# Mutating a minibinder against CheW

The target is the chemotaxis protein CheW from Chloroflexales.

Target sequence: MSNTEATTSDIIVTFRIGRQYYALPLDAVSQVVRLPDLTDIAGATATLAGMLNLRGTFLPVIDGHALMGVTSGYALDSSILVIALDGAPALGLLADEVDAVEQIPATGISELINSAPFVSGIMRDSERSVILLDPRILHMSIADSR

Starting binder sequence: MKLSEKAIGQFIDVYNRVKAAKENGESVEVFKEFEKEILEYLKKHRKEGTPESEFFIIAYEALLRKVRRKINQ

Backbone model:
Amino acid sequence: MSNTEATTSDIIVTFRIGRQYYALPLDAVSQVVRLPDLTDIAGATATLAGMLNLRGTFLPVIDGHALMGVTSGYALDSSILVIALDGAPALGLLADEVDAVEQIPATGISELINSAPFVSGIMRDSERSVILLDPRILHMSIADSR
Amino acid sequence: MKLSEKAIGQFIDVYNRVKAAKENGESVEVFKEFEKEILEYLKKHRKEGTPESEFFIIAYEALLRKVRRKINQ
Repeated sequence: MSNTEATTSDIIVTFRIGRQYYALPLDAVSQVVRLPDLTDIAGATATLAGMLNLRGTFLPVIDGHALMGVTSGYALDSSILVIALDGAPALGLLADEVDAVEQIPATGISELINSAPFVSGIMRDSERSVILLDPRILHMSIADSR
Repeated sequence: MKLSEKAIGQFIDVYNRVKAAKENGESVEVFKEFEKEILEYLKKHRKEGTPESEFFIIAYEALLRKVRRKINQ
């Protein structure tokens, strides 16, 4: 039975990187900021776009295109989803467009075999597939710098 | 950002009603009513200037674009 009251455990933020839709748990997203606020630094990894200055705390920002193997530049309307772990901002994820806040459908989440470690599943509706990301494993992938 | 549960619920309600209307092939007049409702939410959030309201501005603008595509087909 779907939850008709809004709770953060059933709620996701959907966004697009390239032509594919992705989601994060809403309670893992502490803020959404627009691309022009990004500060570049020297020495970033292949998947690191730069650093975000969030009120004096610098957070690494993953380049969503690099992470997902998309070859293109970003539009000016691109956004960074600021991901919090244990109540504290930890990283940003640069995406082409933030799409919506949605409930996970009653049909649920399916496994996606042979996917990257940071993929926790997939869900579908009549128009698209949405790949769910695990924010903790995504954060660990920065530390590995692979 | 700590999003208000009331504001989250309001967005999800509108989002789900728009989605159902698209799936049911509802008339342009129905989508024009959604446009009015979404614009009222945007007006409210644009007055606030908080990280919470910025999130909802982004989300309602994305929903508004979807609704307007249906109106203009």

All structures and binding effects here come from computation rather than measurement.

## Candidate 1: p.Lys22His and p.Glu54Trp

The verdict on binder mutations p.Lys22His and p.Glu54Trp is greatly reduced predicted binding. In the starting design, Lys22 on helix 1 forms a salt bridge with target Glu127, and Glu54 on helix 3 forms one with target Arg34. The candidate cannot be placed reliably on CheW. Losing these charge pairs is a plausible cause, though their effects cannot be separated. The starting design remains the reference, the best design so far.

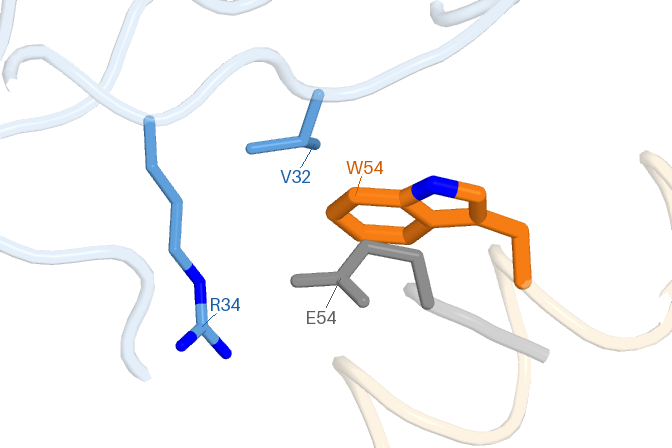
The p.Glu54Trp site near target Val32 and Arg34, with the old side chain gray, the new one orange and target residues blue. The close-ups each come from a single predicted structure, whose polar contacts are dashed; the description keeps to bonds found in a majority of the models.

## Candidate 2: p.Leu3Val and p.Ile8Val

Predicted binding after p.Leu3Val and p.Ile8Val: improved, tentatively. Binder Val3, in the N-terminal loop, rests against target Leu26 as leucine does. Binder Val8, on helix 1, keeps its own contact with target Leu26 and adds target Ile11. Smaller hydrophobic side chains may let this end of the binder settle more snugly. Both mutations enter the reference.

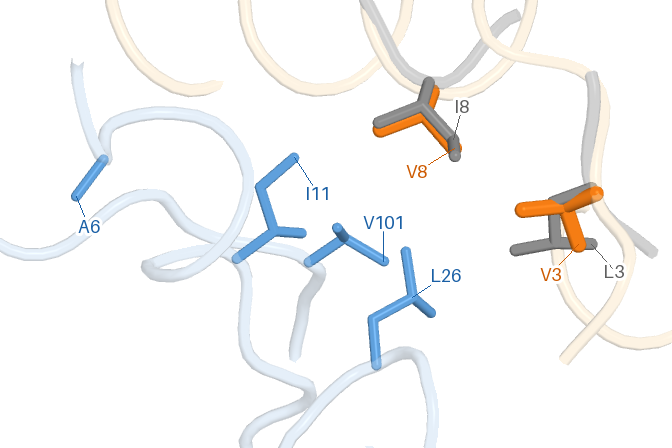
The p.Leu3Val and p.Ile8Val sites with target Ala6, Ile11, Leu26 and Val101.

## Candidate 3: p.Pro51Val

Put simply, p.Pro51Val is predicted to make this binder stick more tightly. Proline and valine at this helix 3 position both lie against target Gln31, so the contacts do not explain the gain. Removing proline's backbone constraint may help the helix sit well. Val51 is carried forward.

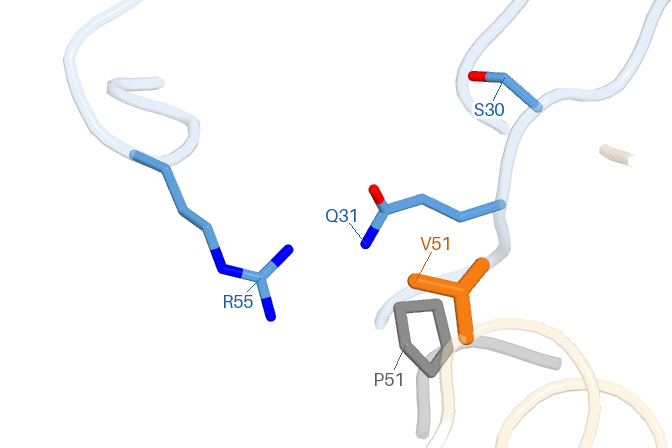
The p.Pro51Val site with target Ser30, Gln31 and Arg55.

## Candidate 4: p.Val8Ile and p.Ala62Ser

The computed verdict on p.Val8Ile and p.Ala62Ser is reduced binding. In the current reference, Val8 only grazes target Ile11, Leu26 and Val101, whereas the restored isoleucine presses against the first two. On helix 3, Ala62 skims target Glu97, Val98 and Asp99. Serine makes firmer contact with Glu97 and hydrogen-bonds to it and to the Val98 backbone.

The extra contacts bring no net benefit, perhaps because stripping water from a hydroxyl is costly, or because position 8 prefers valine. The reference stands.

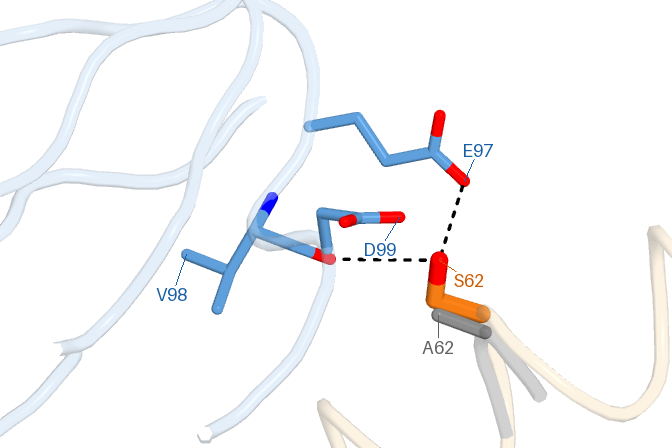
The p.Ala62Ser site with target Glu97, Val98 and Asp99.

## Candidate 5: p.Arg46Tyr and p.Phe55Leu

Modelled binding after p.Arg46Tyr and p.Phe55Leu: sharply reduced. Binder Arg46, on helix 2, has no lasting target contact, while Phe55, on helix 3, covers the hydrophobic strand residues Val13, Val32 and Val101 of CheW. No dependable complex emerges for the candidate. Leucine may be too small for that patch, although Tyr46 could also contribute. Neither mutation is kept.

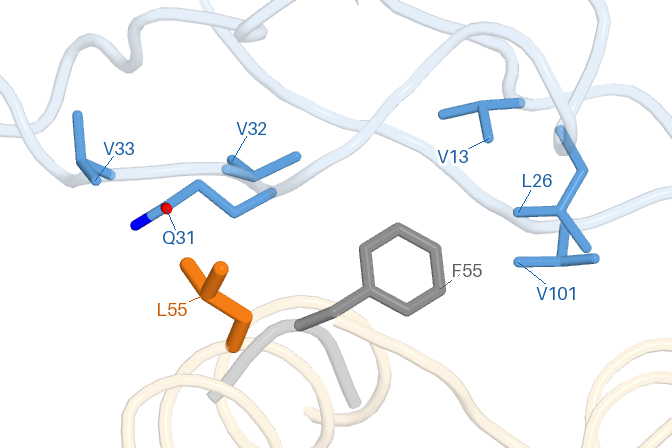
The p.Phe55Leu mutation laid onto the reference pose, with target Val13, Leu26, Val32 and Val101 among the residues drawn.

## Candidate 6: p.Met1Ser and p.Tyr60Phe

Put simply, p.Met1Ser and p.Tyr60Phe are expected to make the binder stick far less tightly. Binder Met1 lies along target Val29 and Ser30, with a backbone-to-backbone hydrogen bond to Val29. Binder Tyr60 has no consistent target partner. The candidate's placement is uncertain. Serine can make the same backbone bond, so the loss may reflect methionine's missing bulk or an effect of Phe60 on the binder's fold. The reference is unchanged.

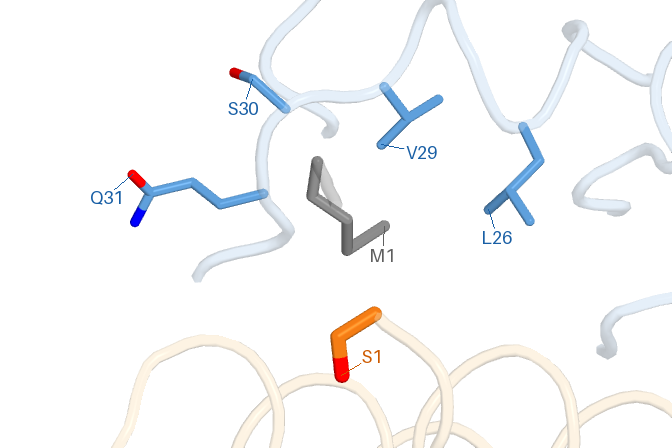
The p.Met1Ser mutation laid onto the reference pose, beside target Leu26, Val29, Ser30 and Gln31.

## Candidate 7: p.Glu61His and p.Lys66Val

The verdict on p.Glu61His and p.Lys66Val is much weaker predicted binding. On helix 3 of the reference, Glu61 pairs with target Arg34 and Lys66 with target Asp99. Neither replacement supplies the charge its salt bridge needs, which may be why the candidate finds no convincing bound position. Both mutations are dropped.

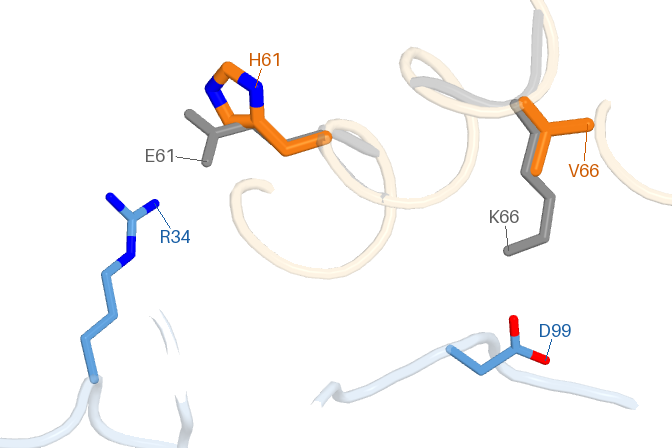
The p.Glu61His and p.Lys66Val mutations overlaid on the reference pose, with target Arg34 and Asp99.

## Candidate 8: p.Phe11Trp and p.Lys66Leu

Computed binding after p.Phe11Trp and p.Lys66Leu: greatly reduced. In the reference, Phe11 on helix 1 sits against target Ala100 and Val101. Tryptophan may be too bulky there, and leucine cannot reproduce the Lys66 salt bridge to target Asp99. The new complex is too uncertain to check either explanation, and the reference stays.

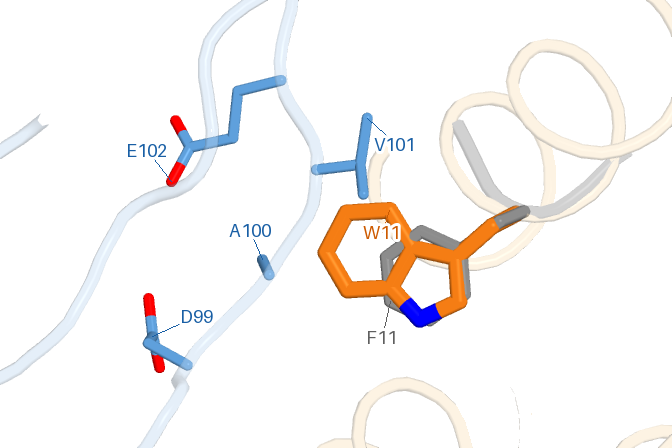
The p.Phe11Trp mutation overlaid on the reference pose, with target Asp99 through Glu102.

## Candidate 9: p.Glu40Ala and p.Ala59Leu

Put simply, p.Glu40Ala and p.Ala59Leu give the binder a tighter predicted grip. Position 40, on helix 2, makes no sustained target contact in either form. On helix 3, Ala59 merely brushes target Asp99, while leucine reaches target Ala100 and Val101. The binder's Met1 loses its backbone hydrogen bond with target Val29.

Added hydrophobic packing on the patch that binder Phe11 also covers is the likelier source of the gain, but neither mutation is tested alone. Both join the reference.

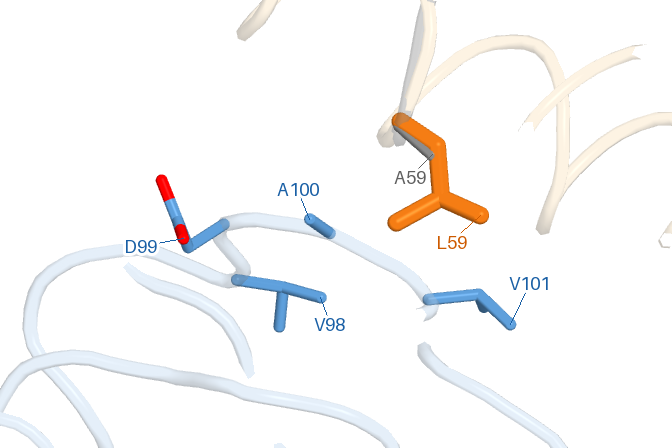
The p.Ala59Leu site with target Val98 through Val101.

## Candidate 10: p.Phe55Ile

The modelled verdict on p.Phe55Ile is reduced binding. The binder's phenyl ring now spans target Val13, Leu26, Val32 and Val101, whereas isoleucine makes only glancing contact with target Ser30, Gln31 and Val32. Hydrophobicity alone seems insufficient here: the patch appears to need the ring's reach and breadth, which also fits the earlier leucine candidate. Phe55 stays.

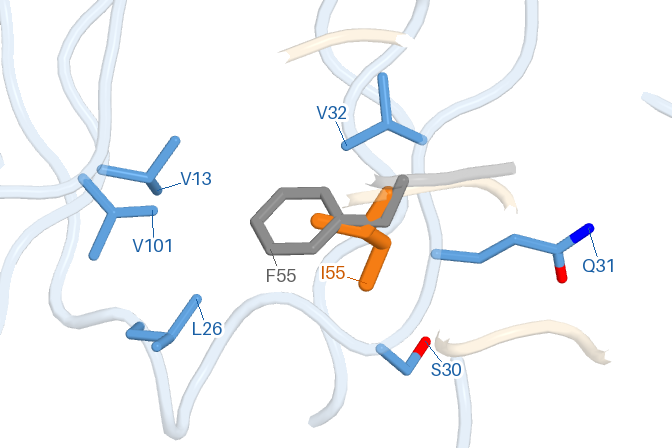
The p.Phe55Ile site with target residues including Val13, Leu26, Val32 and Val101.

## Candidate 11: p.Tyr15Val and p.Lys22Tyr

Predicted binding after p.Tyr15Val and p.Lys22Tyr: steeply reduced. Binder Tyr15, on helix 1, leans on target Ala100 and Glu102 and hydrogen-bonds to the latter. Binder Lys22 only just reaches target Glu127 in this reference. Neither replacement holds a target contact. Losing tyrosine's combination of ring and hydroxyl probably matters more, though the pairing leaves that open. Neither mutation is adopted.

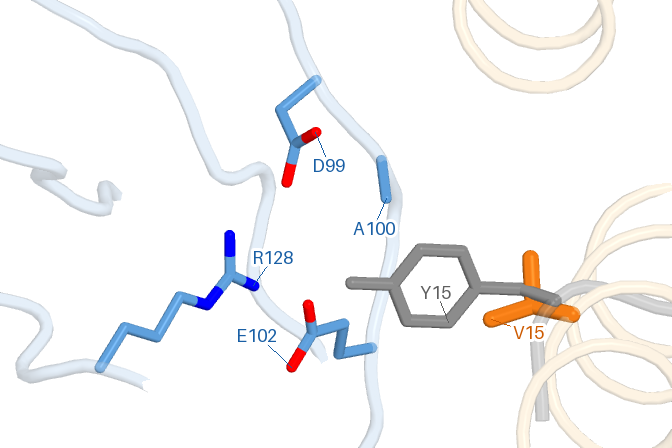
The p.Tyr15Val site with target Asp99, Ala100, Glu102 and Arg128.

## Candidate 12: p.Lys2Trp and p.Gly9Asp

Put simply, with p.Lys2Trp and p.Gly9Asp the binder is expected to stick about as before. Its loop residue Lys2 has no regular target partner, but tryptophan spreads over target Leu26, Val29, Ser30 and Gln31 and hydrogen-bonds to the Val29 backbone. Binder position 9 stays disengaged, and Met1 trades target Ser30 for Leu26. The loop may be rearranging without a net gain. The reference is retained.

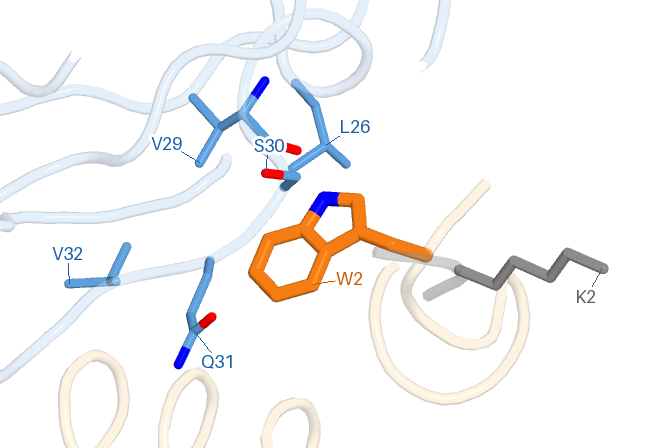
The p.Lys2Trp site with target Leu26 and Val29 through Val32.

## Candidate 13: p.Val51Tyr and p.Glu54Tyr

The verdict on p.Val51Tyr and p.Glu54Tyr is weaker computed binding. Binder Tyr51 keeps the contact with target Gln31 and adds packing and a hydrogen bond with target Arg55. Binder Tyr54 lies against target Arg34, but the salt bridge is gone, and binder Val8 loses target Ile11. The new aromatic contacts apparently fail to repay those losses. Both mutations are set aside.

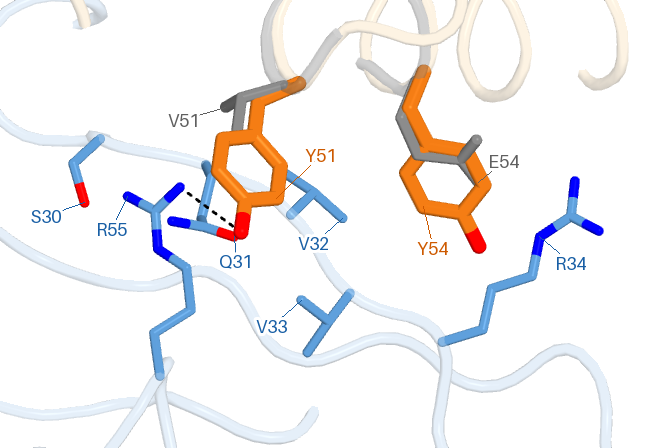
The p.Val51Tyr and p.Glu54Tyr sites with target Ser30 through Arg34, and Arg55.

## Candidate 14: p.Lys2Trp and p.Glu33Gly

Modelled binding after p.Lys2Trp and p.Glu33Gly: roughly unchanged, tentatively. Unlike lysine, binder Trp2 again covers target Leu26 and Val29 through Gln31, with a hydrogen bond to the Val29 backbone. Binder position 33 has no stable target contact before or after. Binder Met1 leaves target Ser30 for Thr8 and Leu26. The broader loop contact brings no evident advantage, and the reference holds.

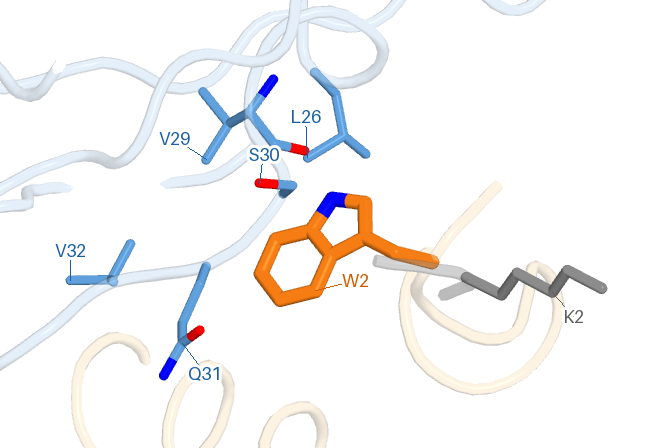
The p.Lys2Trp site beside target Leu26, Val29, Ser30, Gln31 and Val32.

## Candidate 15: p.Val3Tyr

Put simply, p.Val3Tyr leaves the predicted grip about the same. Tyrosine preserves valine's contact with target Leu26 and adds hydrogen bonds to the target backbone at Val29, Ser30 and Gln31. These may merely replace bonds that the same groups make with water. Val3 remains in the reference.

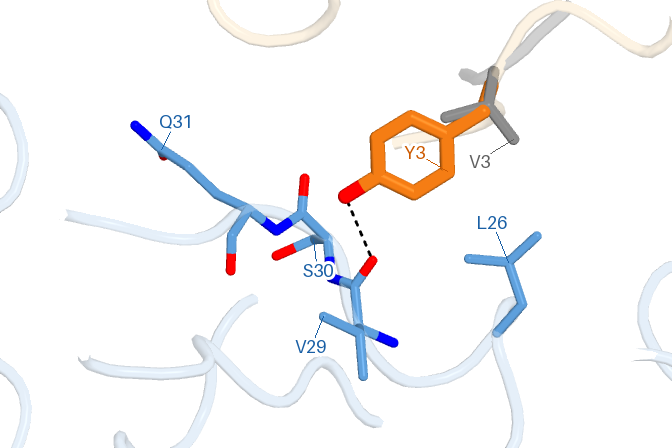
The p.Val3Tyr site with target Leu26, Val29, Ser30 and Gln31.

## Candidate 16: p.Lys2Trp

The verdict on p.Lys2Trp alone is essentially unchanged predicted binding. Where lysine makes no lasting contact, tryptophan meets target Leu26 and Val29 through Gln31, hydrogen-bonding to the backbones of Leu26 and Val29. Binder Met1 again exchanges target Ser30 for Thr8 and Leu26. This suggests that p.Gly9Asp and p.Glu33Gly are not masking a benefit from tryptophan in the paired candidates. The reference keeps Lys2.

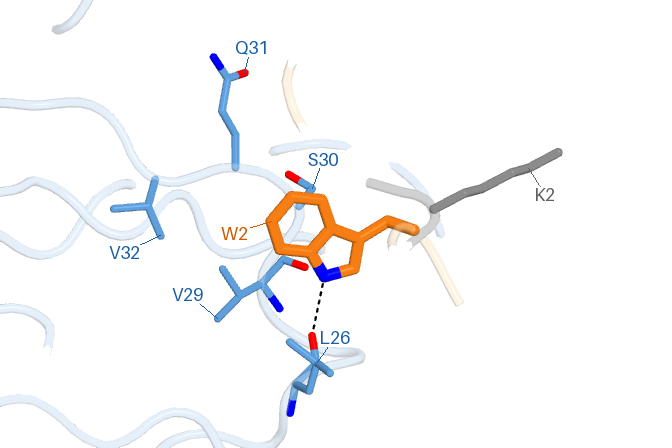
The single mutation p.Lys2Trp with target Leu26 and Val29 through Val32.

## Candidate 17: p.Phe11Met and p.Glu54Pro

Expected binding after p.Phe11Met and p.Glu54Pro: greatly reduced. The binder loses the Phe11 packing against target Ala100 and Val101 and the Glu54 salt bridge to target Arg34, and neither new residue engages CheW steadily. Binder Val51 also leaves target Gln31, while binder Arg65 gains a salt bridge to target Asp77. This suggests a shifted binder, possibly with helix 3 distorted by proline. Neither mutation is kept.

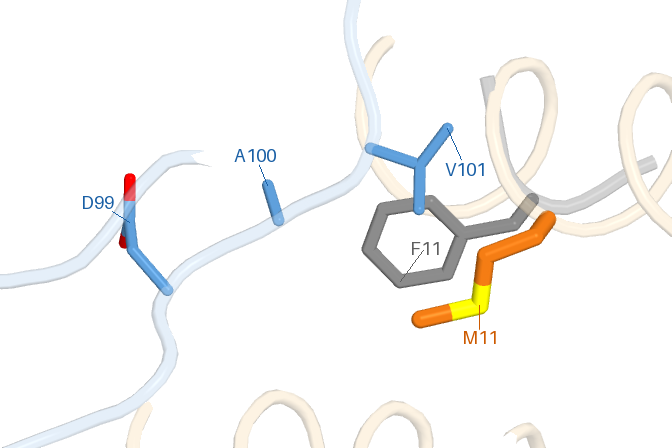
The p.Phe11Met site with target Asp99, Ala100 and Val101.

## Candidate 18: p.Glu5Phe and p.Lys66His

Put simply, p.Glu5Phe and p.Lys66His are predicted to make the binder stick much less tightly. On helix 1, phenylalanine reaches target Thr8, where Glu5 has no persistent contact. Binder His66 only grazes target Asp99, the salt-bridge partner of Lys66, and binder Arg65 picks up a bridge to target Asp77. Losing the charge at position 66 would fit the valine and leucine candidates too, although Phe5 may share the blame. The reference stands.

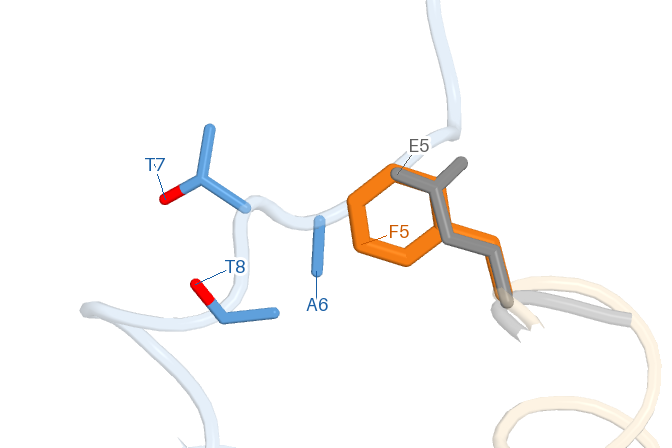
The p.Glu5Phe site with target Ala6, Thr7 and Thr8.

## The resulting design

The best design is candidate 9, which carries p.Leu3Val, p.Ile8Val, p.Glu40Ala, p.Pro51Val and p.Ala59Leu. Its predicted binding is far better than that of the starting design, and its interface is modelled with confidence.

Final binder sequence: MKVSEKAVGQFIDVYNRVKAAKENGESVEVFKEFEKEILAYLKKHRKEGTVESEFFIILYEALLRKVRRKINQ

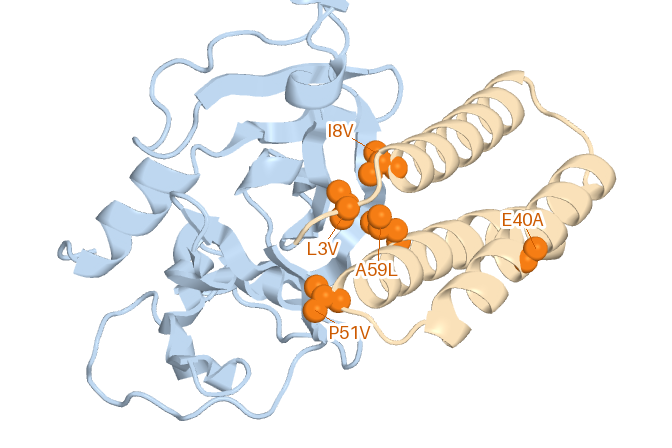
The whole final complex, with CheW pale blue, the binder pale orange and side chains that differ from the start as orange spheres.

## What CheW wants from a binder

The predictions favor hydrophobic cover for the target's strands, supplied by binder helices 1 and 3. Binder Phe55 spans target Val13, Leu26, Val32 and Val101, and has the most direct evidence for needing a large ring. Binder Phe11 and Leu59 share target Ala100 and Val101, and binder Tyr15 combines ring packing with a hydrogen bond to target Glu102. Binder Ile12 and Ile58 complete this surface but are untested.

Around that core, the predictions favor complementary charges: acidic binder Glu54 opposite target Arg34, and basic binder Lys66 opposite target Asp99. Every candidate replacing either fares worse, though always with a second mutation present. Further, untested salt bridges join binder Lys19 to target Asp125 and binder Arg65 to target Glu97.

At the edges, compact valines are favored at binder positions 3 and 8, tested as a pair near target Leu26, and at position 51 against target Gln31. Binder Met1 lies along target Val29 and Ser30 and appears worth keeping.

The predictions argue against shrinking binder Phe55 and, less directly, against replacing Phe11 or Tyr15 or giving up the charge pairs. Extra contacts alone are a poor guide: tryptophan at binder position 2 and tyrosine at position 3 both touch more of CheW, yet leave predicted binding about the same.